The target was a putative bacterial pre-16S rRNA nuclease, represented by a sequence that may be a single domain of the protein. Its binding site comprised an exposed loop and the strand that follows it, together with residues from both ends of the chain.

Target sequence: MKPRVLGIDFGTVRIGIAISDPLGMTAQPKPFIKQSETSFSEIIQLVNDYDIKTIVIGLPKHTRGGHTKKSEEVAEFSEKLKEHITIPIVFRDERFSTQAASKQLSVTGLNQKKQKTKIDSQAAAFVLQGYLDQI

Starting design, a 77-residue minibinder: SRRKRRLKKILDMFKEAMEPLSPEAREFFERLKKRVDNLSAGQLARKVERFIRKQMPPGRRREKLLKEARKLFREAQ

This is the structural model for those sequences.
């Protein structure tokens, strides 16, 4: 059984979640976590329940025309998360993960509301899948 | 038996790994789990490998799955 990996697509409203399978082959989208006062405890519960050994967080690698507010928010999120966990956090380029997730979901024929609630976790899965394919 | 439980666990691992890759994976592995009493680890391995080759295009991910199938079922013999 391979070490499990948690993929995160950070957002100010919703946190996209993906977890690797027991063979370390595929990134599997999970229900998103709504941002709230319990968000970190929900993530910690996932880490414990799945015995997660690595967290992969999507991070925009290239910014144009200004401040990298999203990358600052991701960095702040990761620093707060480190206060609760000791496992490694790896950042991975997510430039096209949300776009790819949105395109894939539109092909499935899901209504707009369902697509919006699944896009975050599909984006997390694309980021995590890139990590799994590289290692 | 302990061996049967081990083989079913291996099949569950492949089911979880392949569900995002194949719409047929859940049904295939659930059916195969019902046959564990009547199949050797080697027979199970060959059936799983054939399914992987049928469902996945050639590439690194397919080869990793095939390698894991050969390893895990060999260890469960």
């Amino acid at each position: 059984m391979k070490p499990r990996v948690l993929g995160i697509d950070f957002g100010t409203v919703r946190i996209g979640i993906a977890i690797s399978d027991p063979l370390g082959m595929t990134a599997q989208p999970k229900p998103f976590i709504k941002q709230s006062e319990t968000s970190f405890s929900e993530i910690i519960q996932l880490v414990n329940d799945y015995d997660i050994k690595t967290i992969v967080i999507g991070l925009p690698k290239h910014t144009r025309g200004g401040h990298t507010k999203k990358s600052e928010e991701v960095a702040e999120f990761s620093e707060k998360l480190k206060e609760h966990i000791t496992i490694p956090i790896v950042f991975r380029d997510e430039r096209f993960s949300t776009q790819a997730a949105s395109k894939q979901l539109s092909v499935t024929g899901l209504n707009q509301k369902k697509q919006k609630t699944k896009i975050d976790s599909q984006a997390a899965a694309f980021v995590l899948q890139g990590y799994l394919d590289q290692i | 038996s302990r061996r049967k439980r081990r083989l079913k666990k291996i099949l569950d691992m492949f089911k979880e790994a392949m569900e995002p890759l194949s719409p047929e994976a859940r049904e295939f592995f659930e059916r195969l789990k019902k046959r564990v009493d009547n199949l050797s680890a080697g027979q199970l391995a060959r059936k799983v490998e054939r399914f992987i080759r049928k469902q996945m295009p050639p590439g690194r991910r397919r080869e990793k799955l095939l390698k894991e199938a050969r390893k895990l079922f060999r260890e469960a013999q």

All structures were computed, as was every judgement that a replacement strengthened, weakened or preserved binding; nothing was measured.

In the starting model, helix 1 of the binder lay along the target segment from Asp21 to Gln28, while helix 4 met the target's Met25 and C-terminal residues. Each variant was built on the best design then available, termed the template, and compared with it.

Benchmarked against the template, the p.Met13Arg variant ranked lower for predicted binding. Met13, in helix 1, had rested against the target's Met1, Pro22 and Leu23. Arginine still reached Met1 and Leu23 but lost Pro22, and its charged tip was probably a poor match for this nonpolar patch.

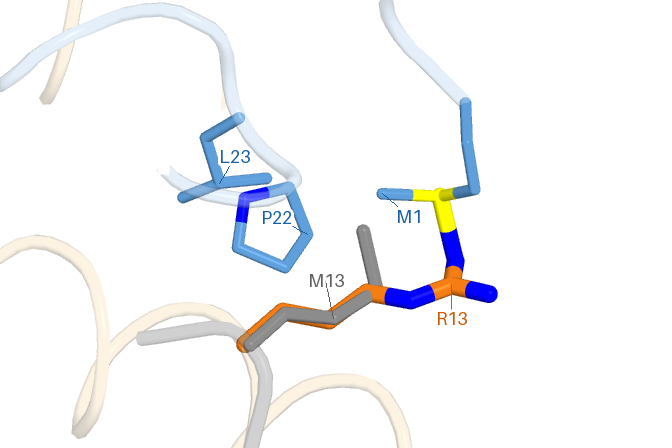
The p.Met13Arg replacement beside target Met1, Pro22 and Leu23, with the old side chain gray, the new one orange and target residues blue. These views use one predicted model apiece and draw its polar contacts as dashes; the text follows the consensus of the predictions, so the two can differ.

The verdict on p.Leu72Ala was poorer predicted binding. Leu72, in helix 4, had only grazed the target's Leu23, and alanine made no lasting contact at all. The hydrogen bond from binder Lys64 to the backbone of target Ile135 also disappeared. The leucine may therefore have supported the surrounding interface more than its marginal contact suggested.

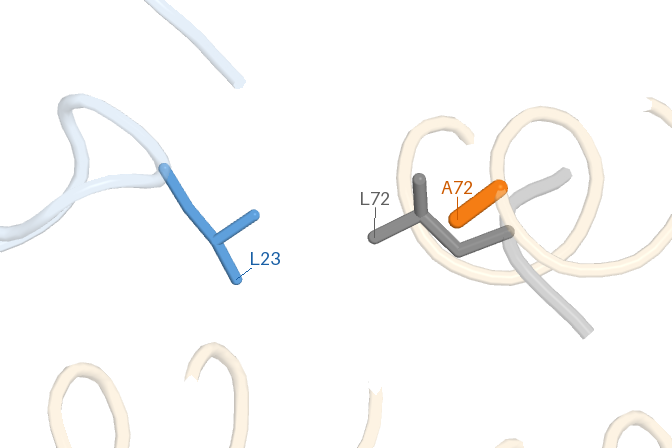
The p.Leu72Ala replacement near target Leu23.

For this binder, p.Ala17Pro was predicted to hinder binding severely. Ala17, in helix 1, had nestled against the target's Asp21 and Leu23 and formed a backbone hydrogen bond with Thr26. The proline variant could not be placed on the target with confidence. Proline lacks an amide hydrogen and distorts helices, either of which could have upset so close an approach.

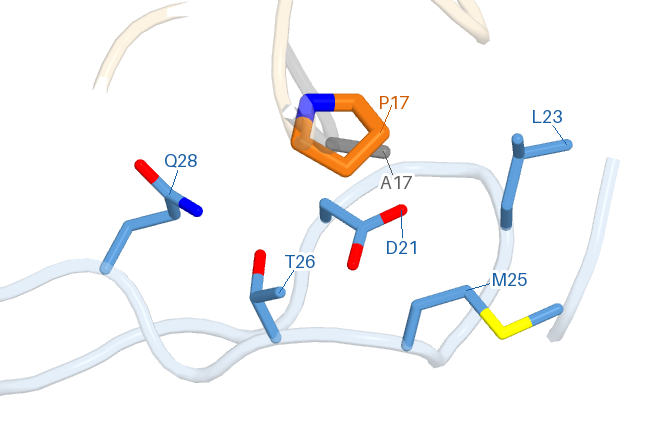
The p.Ala17Pro replacement with target Asp21, Leu23, Met25, Thr26 and Gln28.

What p.Ala17Val did to modelled binding was to reduce it sharply. Again no reliable binding geometry emerged to succeed alanine's contacts with target Asp21, Leu23 and Thr26. Valine is only modestly larger, but it branches immediately beside the backbone, where there was presumably little room to spare.

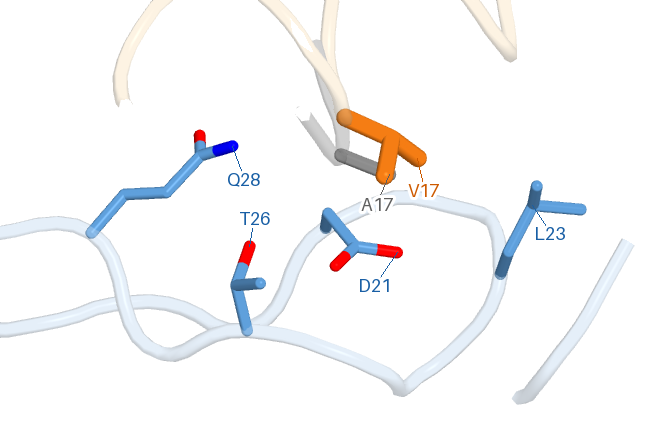
The p.Ala17Val replacement with target Asp21, Leu23, Thr26 and Gln28.

The p.Lys64Met replacement yielded a binder expected to grip the target less firmly than the template did. Lys64, in helix 4, had both leaned on the target's Met25 and donated a hydrogen bond to the Ile135 backbone. Methionine reproduced the packing alone, which suggested that the lysine's amino group made a useful contribution at the target's C-terminus.

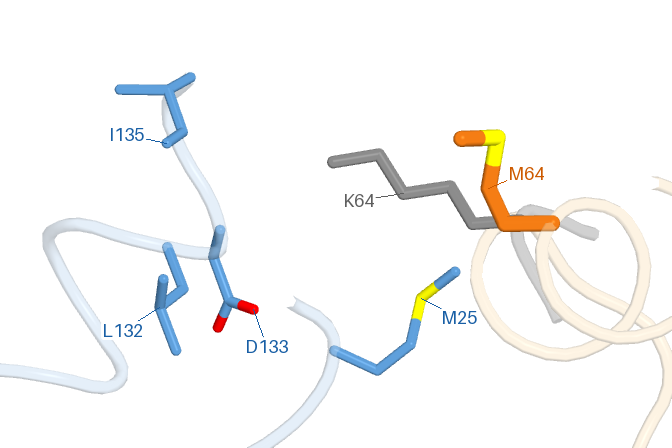
The p.Lys64Met replacement with target Met25, Leu132, Asp133 and Ile135.

In the case of p.Ala17His, predicted binding suffered. Histidine formed a hydrogen bond with the target's Asp21 and lay against Asp21, Leu23, Met25 and Thr26, but alanine's backbone bond to Thr26 was gone. Binder Pro20 also parted from target Gln28, Leu21 from Thr26, and Lys64 from Ile135. The ring appeared to be accommodated at the expense of the wider interface, with its own polar contact perhaps limiting the damage.

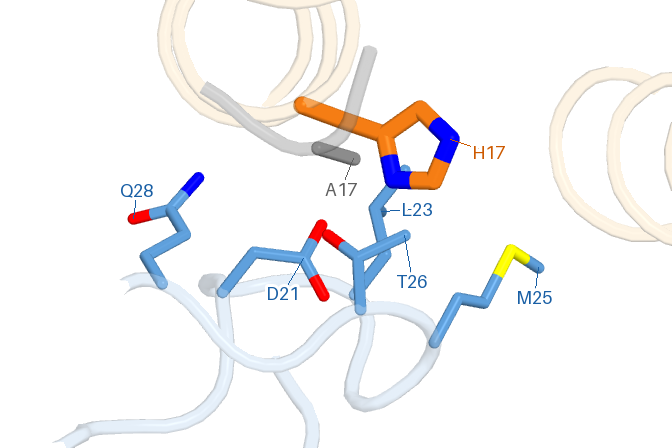
The p.Ala17His replacement with target Asp21, Leu23, Met25, Thr26 and Gln28.

Set against the template, the p.Pro20Phe variant ranked lower for computed binding. Pro20, in helix 1, had touched the target's Gln28. Phenylalanine kept that contact and extended to Pro29, yet binder Lys64 lost its bond to target Ile135. The larger ring may have shifted the binder, or the rigidity of proline may have helped to shape this part of the helix.

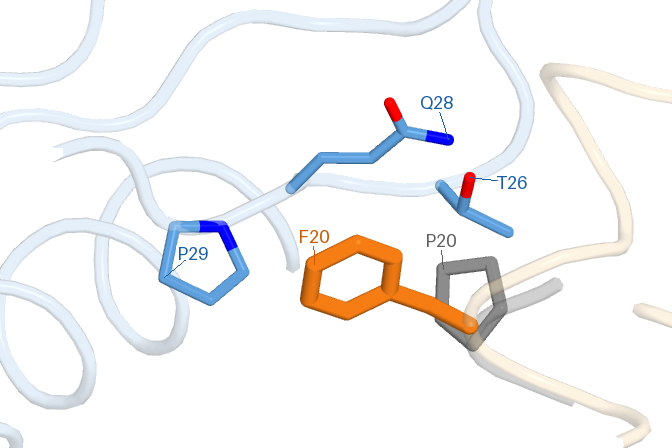
The p.Pro20Phe replacement with target Thr26, Gln28 and Pro29.

The net result of p.Leu21Phe was weaker predicted binding. Like the leucine it replaced in helix 1, phenylalanine sat against the target's Thr26. The added bulk thus found no new partner, while the bond between binder Lys64 and target Ile135 was lost, possibly through a small change in how the binder was seated.

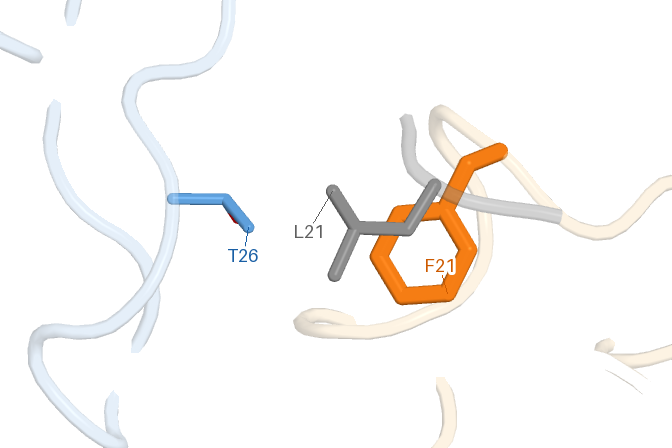
The p.Leu21Phe replacement beside target Thr26.

In this binder, p.Leu21Tyr was predicted to hinder binding. Tyrosine preserved leucine's contact with target Thr26, but its hydroxyl gained no hydrogen bond across the interface, and binder Ala17 lost its backbone bond to Thr26. Since the two aromatic replacements each disturbed a different interaction, the likely common cause was a ring that fitted this space less well than leucine.

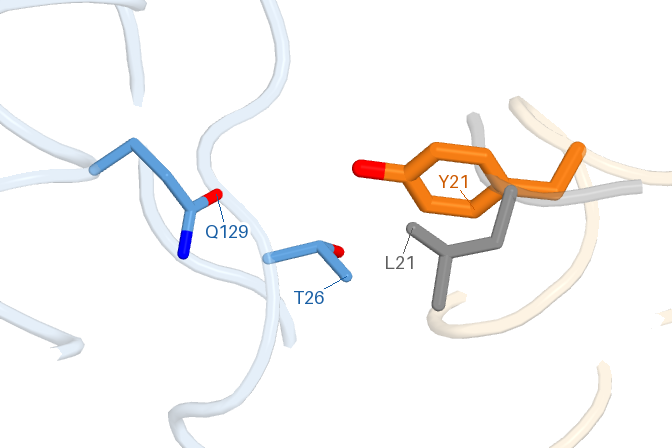
The p.Leu21Tyr replacement with target Thr26 and Gln129.

The effect of p.Leu72Asp, relative to the template, was to reduce modelled binding. Aspartate, like leucine, only brushed the target's Leu23. Binder Glu68 gained a contact with Leu23, whereas Pro20 lost its contact with target Gln28. These shifts offered no clear explanation, although the results with both alanine and aspartate were consistent with a need for nonpolar bulk at position 72.

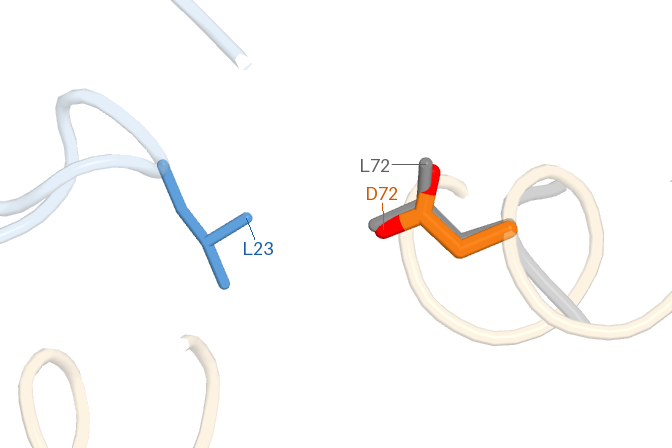
The p.Leu72Asp replacement near target Leu23.

The p.Arg60Ala replacement gave a binder predicted to hold the target about as firmly as the template did, and it was not carried forward. Arg60, in helix 4, had formed a hydrogen bond with the backbone of target Asp133, whereas alanine made no persistent contact. That bond evidently added little, perhaps because water could readily substitute for it.

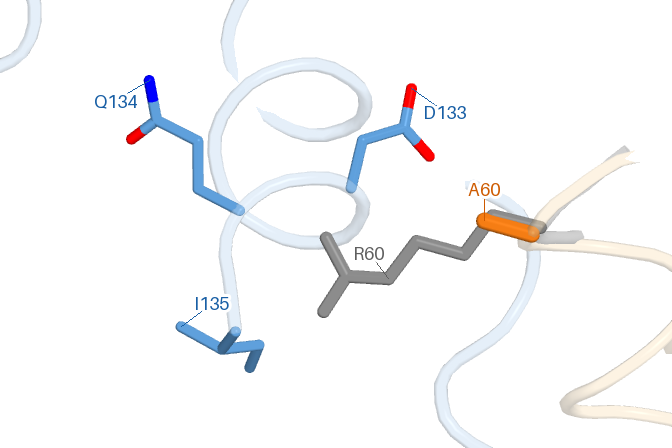
The p.Arg60Ala replacement with target Asp133, Gln134 and Ile135.

As for p.Met13His, computed binding declined. Histidine touched the same target residues as methionine, namely Met1, Pro22 and Leu23, although binder Pro20 lost contact with target Gln28. Taken with the arginine result, this suggested that reaching the patch was not sufficient and that a polar side chain was unwelcome there.

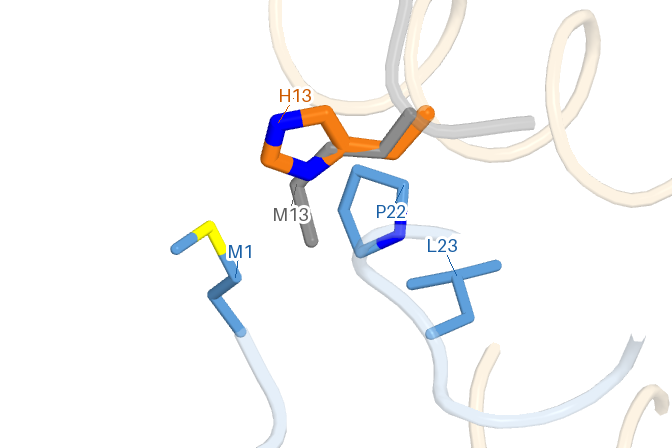
The p.Met13His replacement with target Met1, Pro22 and Leu23.

Compared with the template, the p.Met13Leu variant ranked higher for predicted binding. The target partners were again Met1, Pro22 and Leu23, so the contacts alone did not account for the gain. Leucine is wholly nonpolar, favors helices and is less flexible than methionine, and it may have covered the patch at a lower entropic cost. This variant became the template.

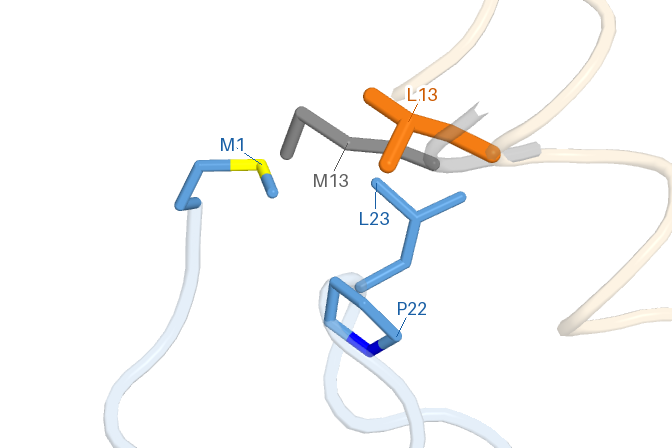
The p.Met13Leu replacement with target Met1, Pro22 and Leu23.

The outcome of p.Ala17Phe was much poorer predicted binding. In the new template, Ala17 lay against the target's Leu23 and Met25 and retained its backbone bond to Thr26. With phenylalanine, no dependable arrangement of the complex was found. The ring presumably crowded the loop without offering histidine's partial compensation of a bond to target Asp21.

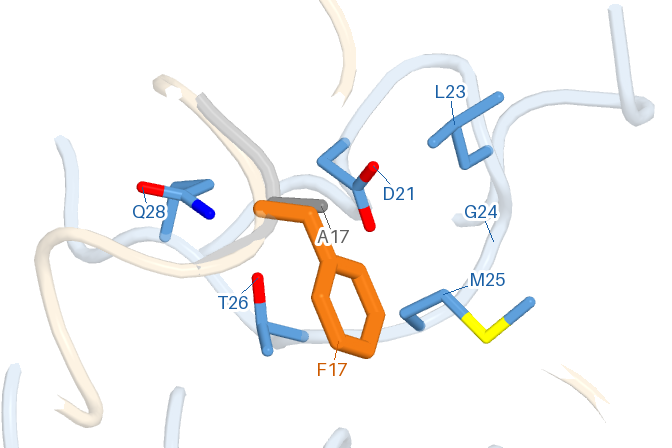
The p.Ala17Phe variant laid onto the earlier design's pose, with target Asp21, Leu23, Gly24, Met25, Thr26 and Gln28.

For this binder, p.Leu65Phe was predicted to help binding. Leu65, in helix 4, had rested on the target's Met25, and phenylalanine kept the same partner. Aromatic rings associate favorably with the sulfur-containing side chain of methionine, and the broader nonpolar face may have covered it more completely. The variant, now carrying p.Met13Leu/p.Leu65Phe, became the template.

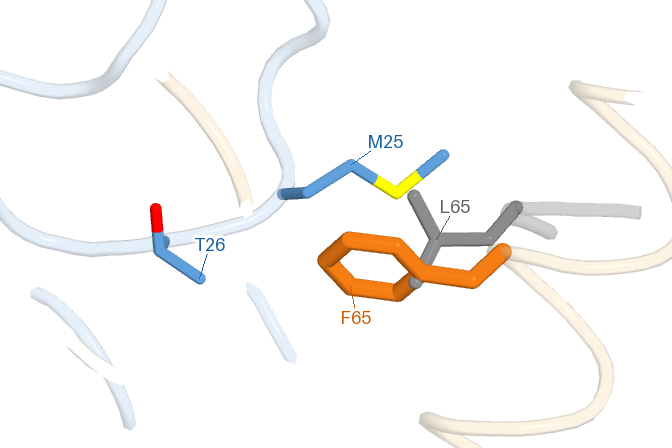
The p.Leu65Phe replacement with target Met25 and Thr26.

What p.Phe65Tyr did to modelled binding was to reduce it greatly. Tyrosine kept the contact with target Met25, added Leu23, and formed hydrogen bonds with Asp21 and Thr26, but the interface rearranged around it. Binder Ala17 moved its backbone bond from Thr26 to Gln28 and came against Leu23, while binder Arg61 met Thr26. In addition, binder Glu16 lost its backbone bond to Gln28, and Leu13 left the target's Pro22. Satisfying the added hydroxyl apparently displaced helix 1 from a better position, at a cost the new bonds did not repay.

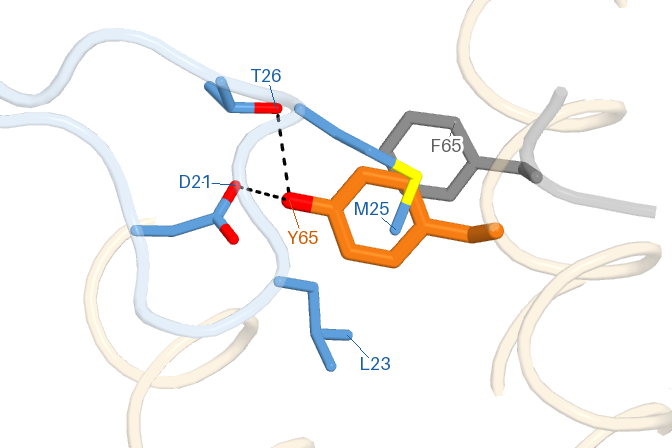
The p.Phe65Tyr replacement with target Asp21, Leu23, Met25 and Thr26.

The best design overall was therefore p.Met13Leu/p.Leu65Phe, which ranked far above the starting design for predicted binding and had a confidently modelled interface.

Final design: SRRKRRLKKILDLFKEAMEPLSPEAREFFERLKKRVDNLSAGQLARKVERFIRKQMPPGRRREKFLKEARKLFREAQ

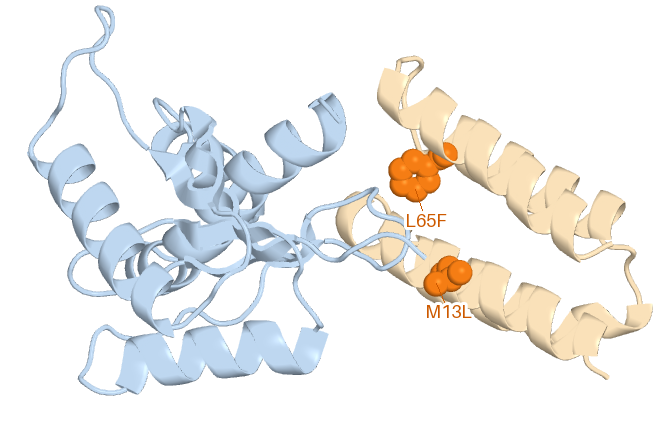
The whole final complex, with the target pale blue, the binder pale orange and the side chains that differ from the start as orange spheres.

Taken together, the predictions favored a binder that enclosed the target's Asp21 to Thr26 loop with closely fitted nonpolar side chains. At binder position 13, leucine suited the patch of Met1, Pro22 and Leu23 better than methionine did, and arginine and histidine were disfavored. At position 65, phenylalanine was preferred against target Met25, but without the hydroxyl of tyrosine. Position 17 called for alanine, which allowed the backbone to approach target Thr26; proline, valine and phenylalanine were heavily penalized there, and histidine less so.

Around this core, the predictions favored keeping Pro20 and Leu21 over the aromatic residues tried, Leu72 over alanine or aspartate, and Lys64 for its hydrogen bonding, which in the final model reached the backbones of target Leu132 and Ile135. Arg60 appeared dispensable. Binder Phe14 (on target Leu23), Glu16 (on Pro22 and Gln28), Arg61 (salt-bridged to Asp133) and Glu68 (on Met25) completed the interface, but their requirements were not tested. The chief thing to avoid was added bulk or polarity that gained local contacts while disturbing the backbone hydrogen bonds to the target's Thr26, Gln28 and Ile135.